An antibody Fv against a PapB/FocB family regulator

The target was a PapB/FocB family transcriptional regulator of fimbrial expression from Enterobacteriaceae. The binder was an antibody Fv, its heavy chain (HC) and light chain (LC) each numbered sequentially. Residues marked HC or LC belong to the binder.

Target sequence: METFKFTCKKNIKPGSIYHDQLMLLAELAKINSERVISALDDHLVNGMSRKDACKKNEVSQGYLSLSLRRIFHANELITQIIKYYTKDNME

Starting design: VH: QVQLVQSGAEVKKPGASVKVSCKASGYTSRFNSIHWVRQAPGQGLEWMGRIYLNRNLIKYAPRLQDRVTMTRDTSTSTVYMELSSLRSEDTAVYYCARGDSLSEKYYWGQGTTVTVSS VL: DVVMTQSPLSLPVTLGQPASISCKSSQSLLDYYGESMLHWFQQRPGQSPRRLIYKVSNRASGVPDRFSGSGSGTDFTLKISRVEAEDVGVYYCMQSKGSVNTFGQGTRLEIK

The predicted pose of the binder on its target:
């Protein structure tokens, strides 16, 4: 089967988003743990490896992986829904 | 509408600590952090760190992380920056600043002069 | 840390003439969405800094349209189309891509 490339999303690369973007994504993904948010920040905002982010923030790699999946899902929905709202709506 | 009012000037001796307050009045959001930025006489701006008023999420500049502590009091909408083991090169104006990510606005406090002299 | 380098550090300008300030980052400031988190601040003598431009090219409220910003990734420019006496001060770029923000060294604009 020739696989169709869904518009569904690729993962956010390490170090590729702002802290404020992460905070909004975490809110959407219902992630409230401060340790997990700090680990996500180290990984997605600052580019630290998943392993090092987990060690630094005392978060299991399983929990970080789960949290990343939630963040990626939220981001995927945003990238789809934003198409209905993009009209250069800067202040 | 949003105002950041800082505590008054301080004179300290080397080795002491200083704690500067920054009270946010008006609208605040759980998505806004309060940043601390300092400026030595005749020098540029140096980012020291940021703290959220409503969450235990704090980031320090690596160069200062061993000496700076930021805390908050949500009941008074106030954040604090404490710098320990003061040296003469810590003489500066210390600013707090808040970004409103929803409106892209950015507000600065009036600055607090800290003088470290023997 | 992302190092921000401004040039020139001192910029004397004749009143009414254009001015241009460069800011370069040691790493790309592009995010996942293609935005560069580069901002400009103005500090007039004796005052707190104020935000001039956010996200490269967006003027903050109350900033005259003679100020404009451009650039992407690692290279950014602040331009003043016609310098006025009130523009005297120090201009700083700042990056906010990561959790640790860093400022450029500042560019002192003076009327010669």
């Amino acid at each position: 089967m020739e696989t169709f490339k869904f518009t569904c999303k690729k993962n956010i690369k390490p170090g590729s988003i702002y802290h404020d973007q992460l905070m909004l994504l975490a809110e959407l993904a219902k992630i409230n743990s401060e340790r997990v948010i700090s680990a996500l920040d180290d990984h997605l905002v600052n580019g630290m490896s998943r392993k090092d982010a987990c060690k630094k923030n005392e978060v299991s790699q399983g929990y970080l992986s789960l949290s990343l999946r939630r963040i990626f899902h939220a981001n995927e929905l945003i990238t789809q829904i934003i198409k209905y709202y993009t009209k250069d709506n800067m202040e | 509408q949003v105002q950041l009012v800082q505590s008054g000037a301080e004179v300290k001796k080397p080795g002491a600590s200083v704690k500067v307050s920054c009270k946010a009045s008006g609208y605040t959001s759980r998505f806004n952090s309060i940043h601390w930025v300092r400026q030595a006489p005749g020098q540029g701006l140096e980012w020291m760190g940021r703290i959220y008023l409503n969450r235990n999420l704090i980031k320090y500049a690596p160069r200062l992380q061993d000496r700076v502590t930021m805390t908050r009091d949500t009941s008074t909408s106030t954040v604090y920056m404490e710098l320990s083991s003061l040296r003469s090169e810590d003489t500066a104006v210390y600013y707090c600043a808040r970004g409103d990510s929803l409106s892209e606005k950015y507000y600065w406090g009036q600055g607090t002069t800290v003088t470290v002299s023997s | 840390d992302v190092v921000m380098t401004q040039s020139p550090l001192s910029l004397p300008v004749t009143l009414g003439q254009p001015a241009s300030i460069s800011c370069k980052s040691s790493q790309s400031l592009l995010d996942y969405y293609g935005e560069s988190m580069l901002h400009w601040f103005q500090q007039r003598p004796g005052q707190s800094p104020r935000r001039l431009i956010y996200k490269v090219s967006n003027r903050a409220s109350g900033v005259p349209d003679r100020f404009s910003g451009s650039g992407s990734g690692t290279d950014f420019t602040l331009k003043i189309s016609r310098v006025e006496a009130e523009d005297v001060g120090v201009y700083y770029c700042m990056q906010s891509k990561g959790s640790v923000n860093t400022f450029g060294q500042g560019t002192r604009l003076e009327i010669k």

All structures and binding effects described here were predicted by computer, and none was measured at the bench.

The starting design rested its HC on the target's helices. HC F31, Y52 and L57 surrounded target M23, while HC R30 and K59 formed salt bridges with target E27 and D42, respectively. The first LC loop lay around target S16, Y18 and Q21, and LC S99 hydrogen-bonded to target D41 and N46. Each trial was compared with the baseline, the best design up to that point, and only swaps that improved on it were carried forward.

1. HC R30→N / HC R55→L replaced two arginines, the first paired with target E27 and the second lying against target M23. Predicted binding was weaker. The variant could not be placed reliably on the target. Loss of the salt bridge was a plausible cause, but the effects of the two swaps could not be separated.

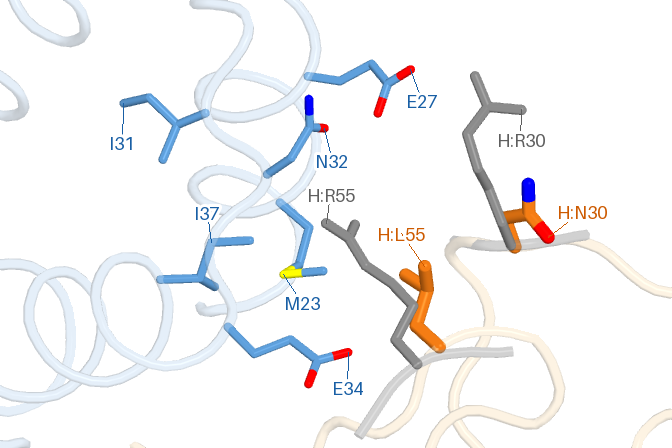
HC R30→N / HC R55→L laid onto the baseline pose, with old side chains in gray, new ones in orange and target residues, including M23 and E27, in blue. Throughout, dashed lines are the polar contacts of just the one model drawn; the description keeps to bonds found in a majority of the models.

2. LC D31→N neutralized a CDR-L1 aspartate that rested on target Y18 and hydrogen-bonded to both it and target Q21. The swap weakened predicted binding and left the pose uncertain. An amide keeps aspartate's shape but trades an acceptor for a donor, which may have suited these neighbors less well.

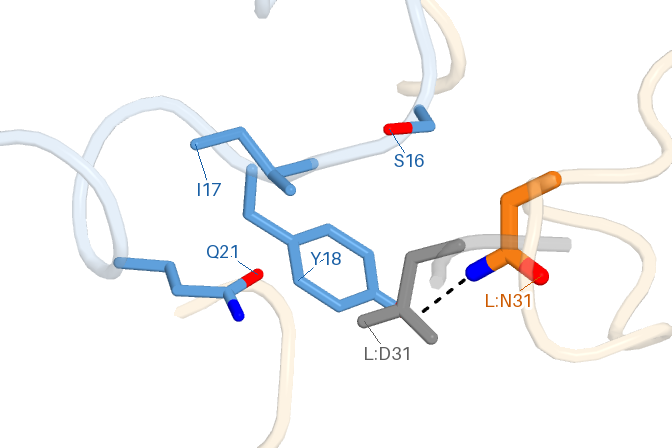
LC D31→N beside target S16, I17, Y18 and Q21.

3. LC S96→F / LC G98→N enlarged two small CDR-L3 residues. The serine had grazed target Y18, and the glycine target V45 and N46. Binding was predicted to be weaker, and no dependable pose emerged. Crowding or the loss of glycine's backbone freedom could have disturbed the loop, though neither swap was tested alone.

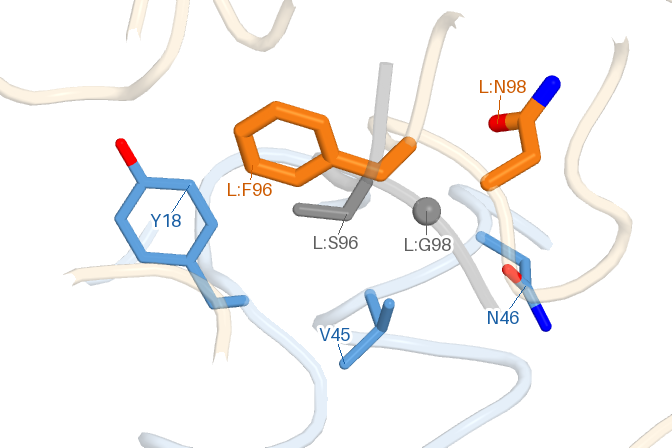
LC S96→F / LC G98→N with target Y18, V45 and N46.

4. HC F31→Y added a hydroxyl to the CDR-H1 ring seated on target M23, L24 and E27. Predicted binding was essentially unchanged, so phenylalanine stayed. The tyrosine still lay against target L24 and E27 and gained a hydrogen bond to the latter, but left M23. Elsewhere, HC N56 and L57 lost hold of target E34, and gains and losses apparently canceled.

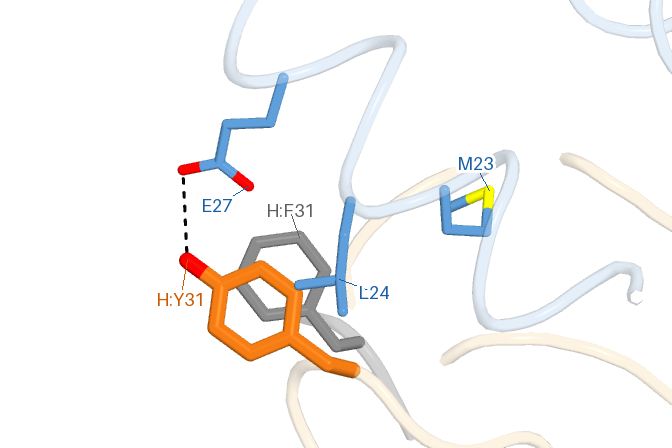
HC F31→Y with target M23, L24 and E27.

5. HC S101→P put proline into CDR-H3, where serine had only brushed target D20. Predicted binding was stronger, and the variant became the baseline. The proline ring settled against target D20, while LC Y32 gained contacts with target K9 and I17. Added nonpolar surface or a stiffer loop may have helped.

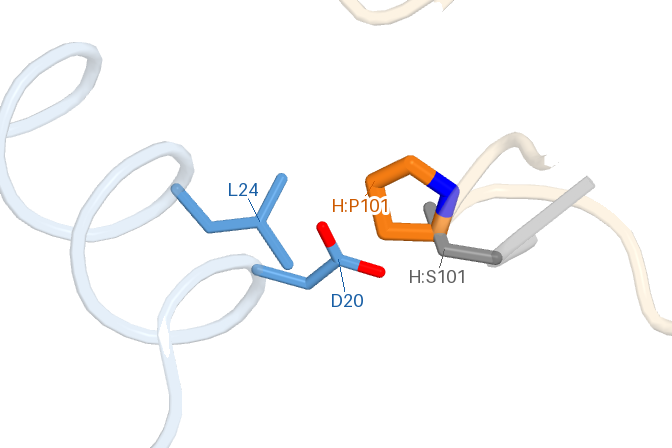
HC S101→P near target D20 and L24.

6. LC D31→G removed a side chain that, in this baseline, only skimmed target S16, I17, Y18 and Q21. The swap strengthened predicted binding and was kept. Glycine made just a faint contact with target S16, and LC Y32 lost several contacts, so the gain had no evident source at the interface. Since asparagine had fared poorly here, the loop may have benefited from room or flexibility more than from losing a charge.

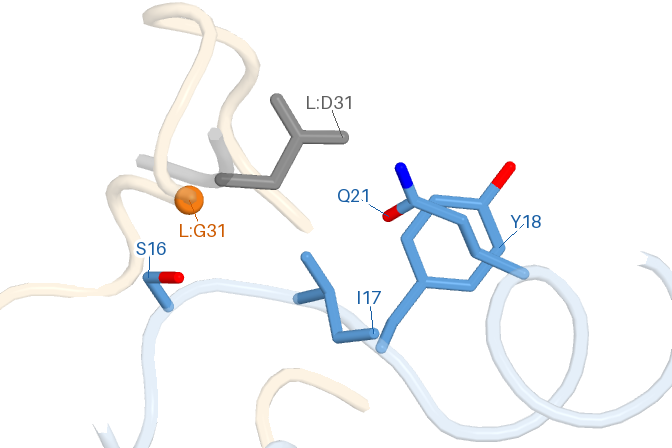
LC D31→G alongside target S16, I17, Y18 and Q21.

7. HC R55→T placed a short, branched residue in CDR-H2, where arginine leaned on target M23. Predicted binding was much weaker, with no trustworthy pose. That contact alone hardly explained so large an effect, since it had vanished in trial 5 while the design improved. The arginine's charge may have mattered, or threonine may have distorted the loop.

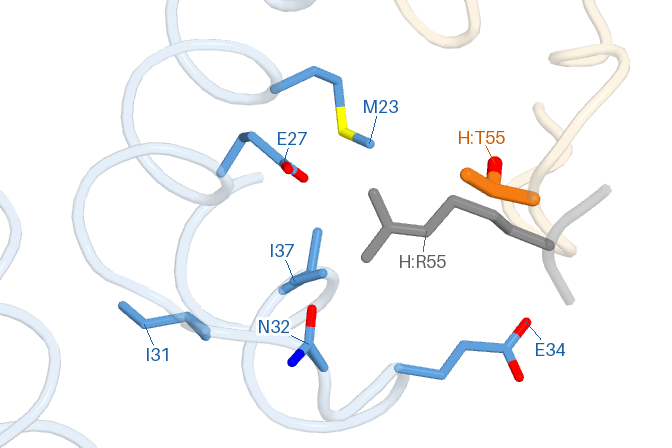
HC R55→T with target residues including M23, E27 and E34.

8. HC G99→Y / HC P101→L altered two CDR-H3 positions. The glycine had no consistent partner, and the proline now lay against target D20 and L24. Predicted binding became stronger, and both swaps entered the baseline. Leucine kept the proline's partners, while tyrosine pressed against target D20 and hydrogen-bonded to it. Fuller coverage of this helix probably helped, but the credit belonged to the pair.

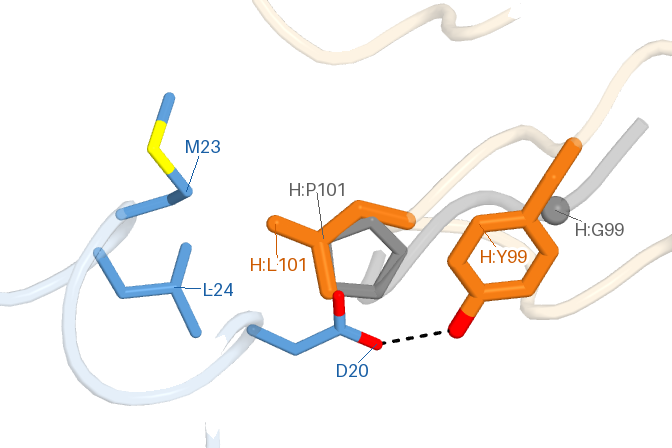
HC G99→Y / HC P101→L beside target D20, M23 and L24.

9. HC Y52→R / LC E35→D changed both chains. The CDR-H2 tyrosine had covered target H19 and M23 and hydrogen-bonded to the histidine, while the CDR-L1 glutamate bonded to target Y18 through its backbone. Much weaker predicted binding followed, and the pose was unresolved. Exchanging a well-seated ring for a flexible cation seemed the likelier cause, although the shorter acid could also have contributed.

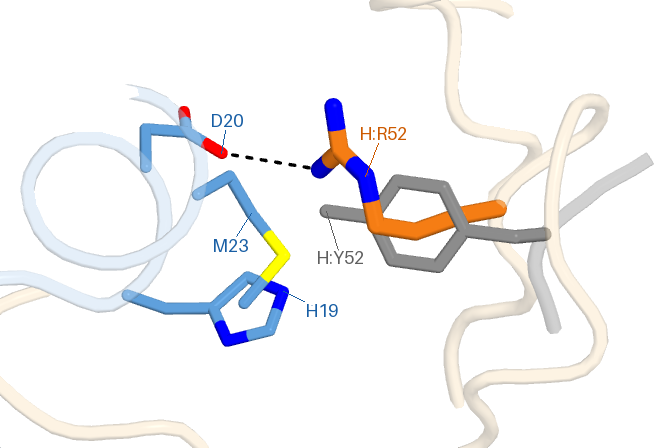
HC Y52→R with target H19, D20 and M23.

10. HC K59→E / LC S99→Q reversed one charge and lengthened one polar side chain. The CDR-H2 lysine had paired with target D42, close to target K56, and the CDR-L3 serine had hydrogen-bonded to target D41 and N46. Predicted binding was far weaker. Glutamine retained both partners, though not the backbone bond to target N46, whereas glutamate lost the salt bridge and sat near target D41. Repulsion from this acidic patch was a likely contributor, and HC packing on target H19, M23 and I37 also thinned.

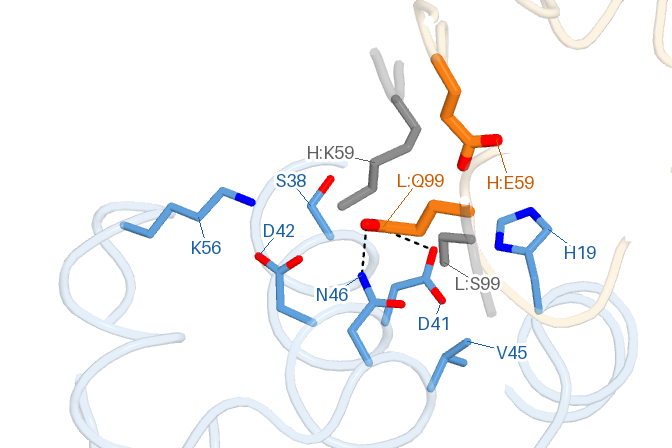
HC K59→E / LC S99→Q among target residues including D41, D42, N46 and K56.

11. HC L101→P / LC Y32→I restored proline where leucine touched target D20 and L24, and replaced a CDR-L1 tyrosine that grazed target K9, S16 and Y18. The pair gave weaker predicted binding. Isoleucine rested on target S16, but proline no longer reached target L24, and HC Y99 lost its hold on target D20. This suggested that leucine had helped position the nearby HC tyrosine.

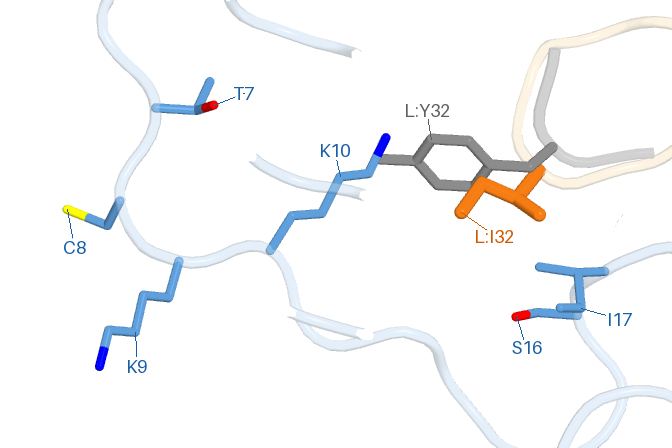
LC Y32→I near target residues including K9, S16 and I17.

12. HC L57→F enlarged a CDR-H2 leucine nestled among target M23, E34 and I37. Predicted binding came out weaker. The ring kept target M23 and I37, left E34, and spread to H19, S38 and D41. Touching more of the target did not ensure a better fit, perhaps because the rigid ring intruded on polar neighbors.

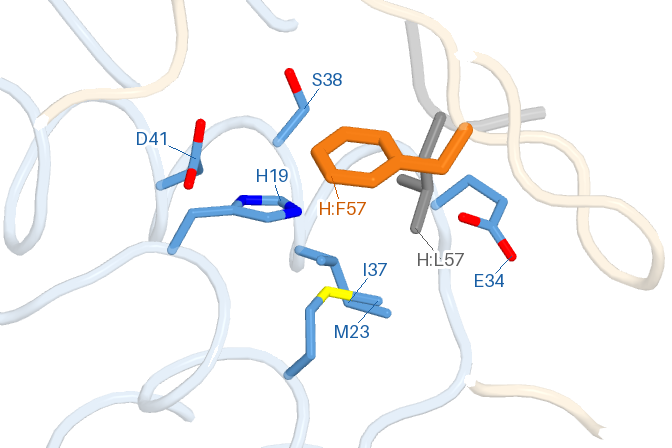
HC L57→F with target H19, M23, E34, I37, S38 and D41.

13. HC R50→Q neutralized a CDR-H2 arginine that by now made only glancing contact with target H19. Binding was predicted to be much weaker. Glutamine touched the histidine just as lightly, and LC S99 lost its backbone bond to target N46. The direct contacts did not explain the size of the effect. Arginine may have supported neighboring loops or attracted the target's acidic groups from a distance.

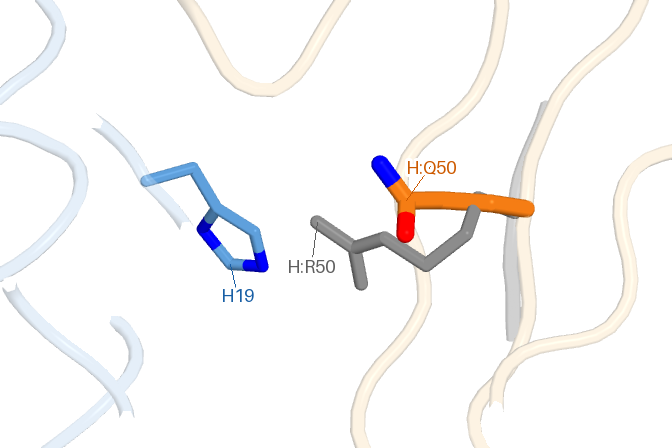
HC R50→Q beside target H19.

14. LC M37→P replaced a CDR-L1 methionine lying against target Y18. Predicted binding stayed about level, and methionine was retained. Proline met the same ring, and a backbone hydrogen bond to it passed from LC E35 to LC L29. The loop apparently had more than one way to hold this tyrosine.

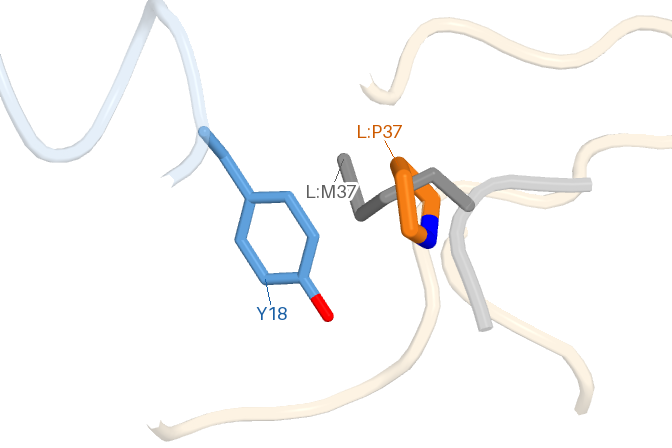
LC M37→P next to target Y18.

15. LC Y32→R introduced a positive charge where tyrosine lightly touched target K9, S16 and Y18. There was no clear change in predicted binding, and the baseline stood. Arginine merely skimmed target N11, Y18 and N75, which suggested that neither side chain contributed much.

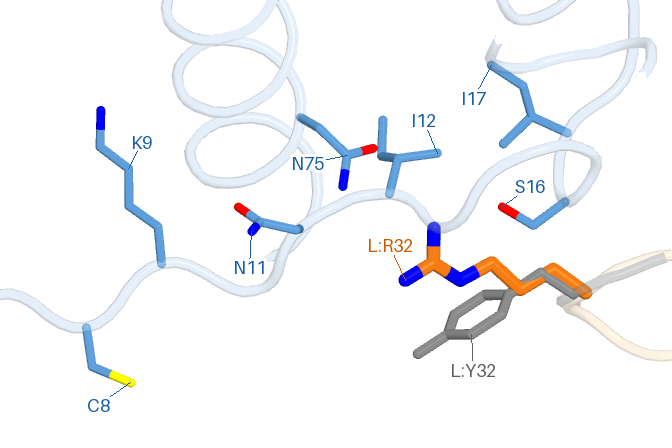
LC Y32→R with target residues including K9, N11, S16 and N75.

16. LC Y32→I replaced the same loosely engaged tyrosine, this time without an accompanying HC swap. Predicted binding was about the same, and the swap was not kept. Isoleucine brushed target S16 and I17, while LC Y33 settled against target Q21. This neutral result pointed to HC L101→P as the probable source of the loss in trial 11.

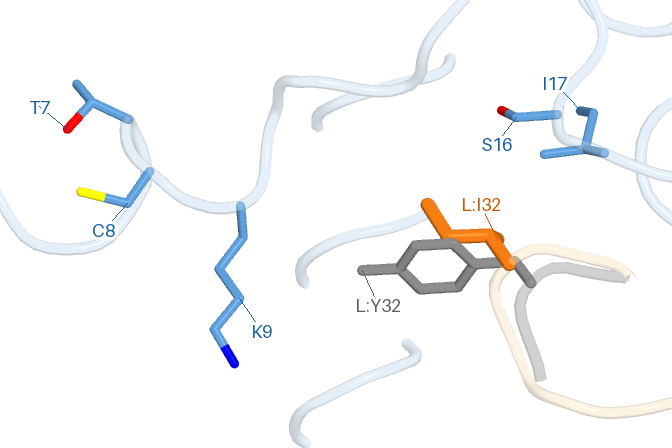
LC Y32→I beside target T7, C8, K9, S16 and I17.

17. LC S99→W put a bulky ring in place of the serine that hydrogen-bonded to target D41 and N46. Predicted binding weakened. Tryptophan lay against target H19 and D41 but made none of the serine's hydrogen bonds. The added packing, and a new salt bridge from HC R50 to target D20, seemingly could not make up for them.

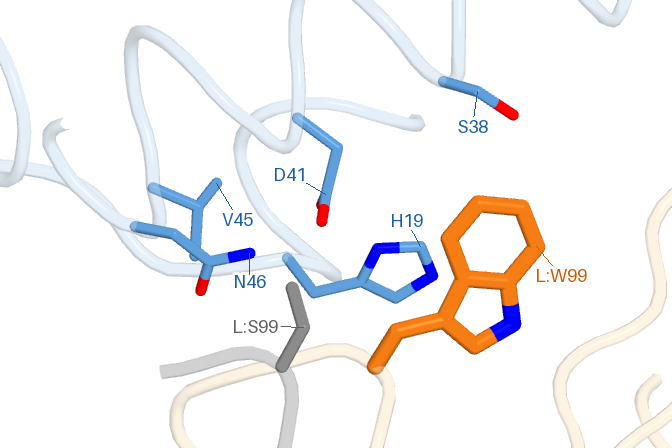
LC S99→W with target H19, S38, D41, V45 and N46.

18. HC R30→Y exchanged the CDR-H1 arginine that lay along target E27, formed a salt bridge with it and hydrogen-bonded to target N32. The result was weaker predicted binding. Tyrosine kept only a slight contact with target E27. Arginine's charge and reach probably both mattered, in keeping with trial 1.

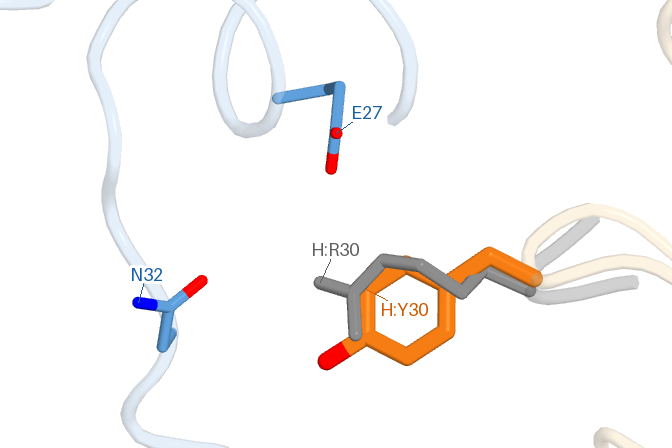
HC R30→Y near target E27 and N32.

The best design overall came from trial 8 and differed from the start by HC G99→Y / HC S101→L / LC D31→G. Its predicted binding was much stronger than that of the starting design, and its interface was modeled with moderate confidence.

Final design: VH: QVQLVQSGAEVKKPGASVKVSCKASGYTSRFNSIHWVRQAPGQGLEWMGRIYLNRNLIKYAPRLQDRVTMTRDTSTSTVYMELSSLRSEDTAVYYCARYDLLSEKYYWGQGTTVTVSS VL: DVVMTQSPLSLPVTLGQPASISCKSSQSLLGYYGESMLHWFQQRPGQSPRRLIYKVSNRASGVPDRFSGSGSGTDFTLKISRVEAEDVGVYYCMQSKGSVNTFGQGTRLEIK

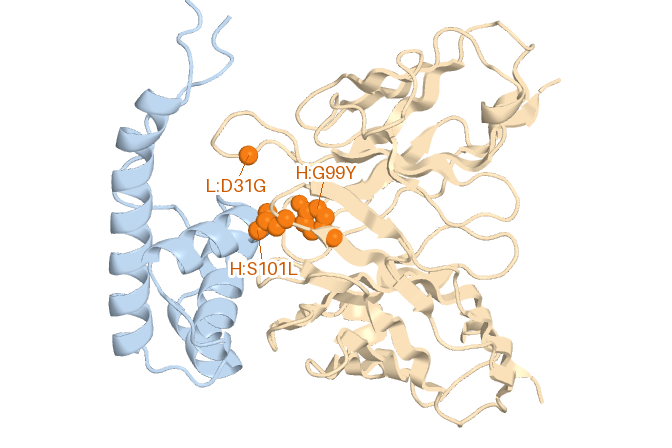
The whole final complex, with the target in pale blue, the binder in pale orange and side chains that differ from the start as orange spheres.

The predictions favored a binder that covered the target helix from H19 to E27 with aromatic and aliphatic side chains. Around target M23, that meant phenylalanine or tyrosine at HC 31, tyrosine at HC 52 and leucine at HC 57. Over target D20 and L24, it meant HC Y99 together with HC L101. Positive residues flanked this core, with HC R30 facing target E27 and HC K59 facing target D42, although HC K59 and Y52 were changed only in paired swaps. Arginine was also strongly preferred to the alternatives tried at HC 50 and HC 55, despite sparse direct contact.

On the LC, the predictions favored small residues: serine at LC 99 to hydrogen-bond with target D41 and N46, and glycine at LC 31, whose backbone bonded to target Y18 in the final model. LC 32 tolerated quite different side chains, and LC 37 accepted methionine or proline. The changes to avoid, by these predictions, were removing or reversing the HC's positive charges at the interface and putting large rings at HC 57 or LC 99.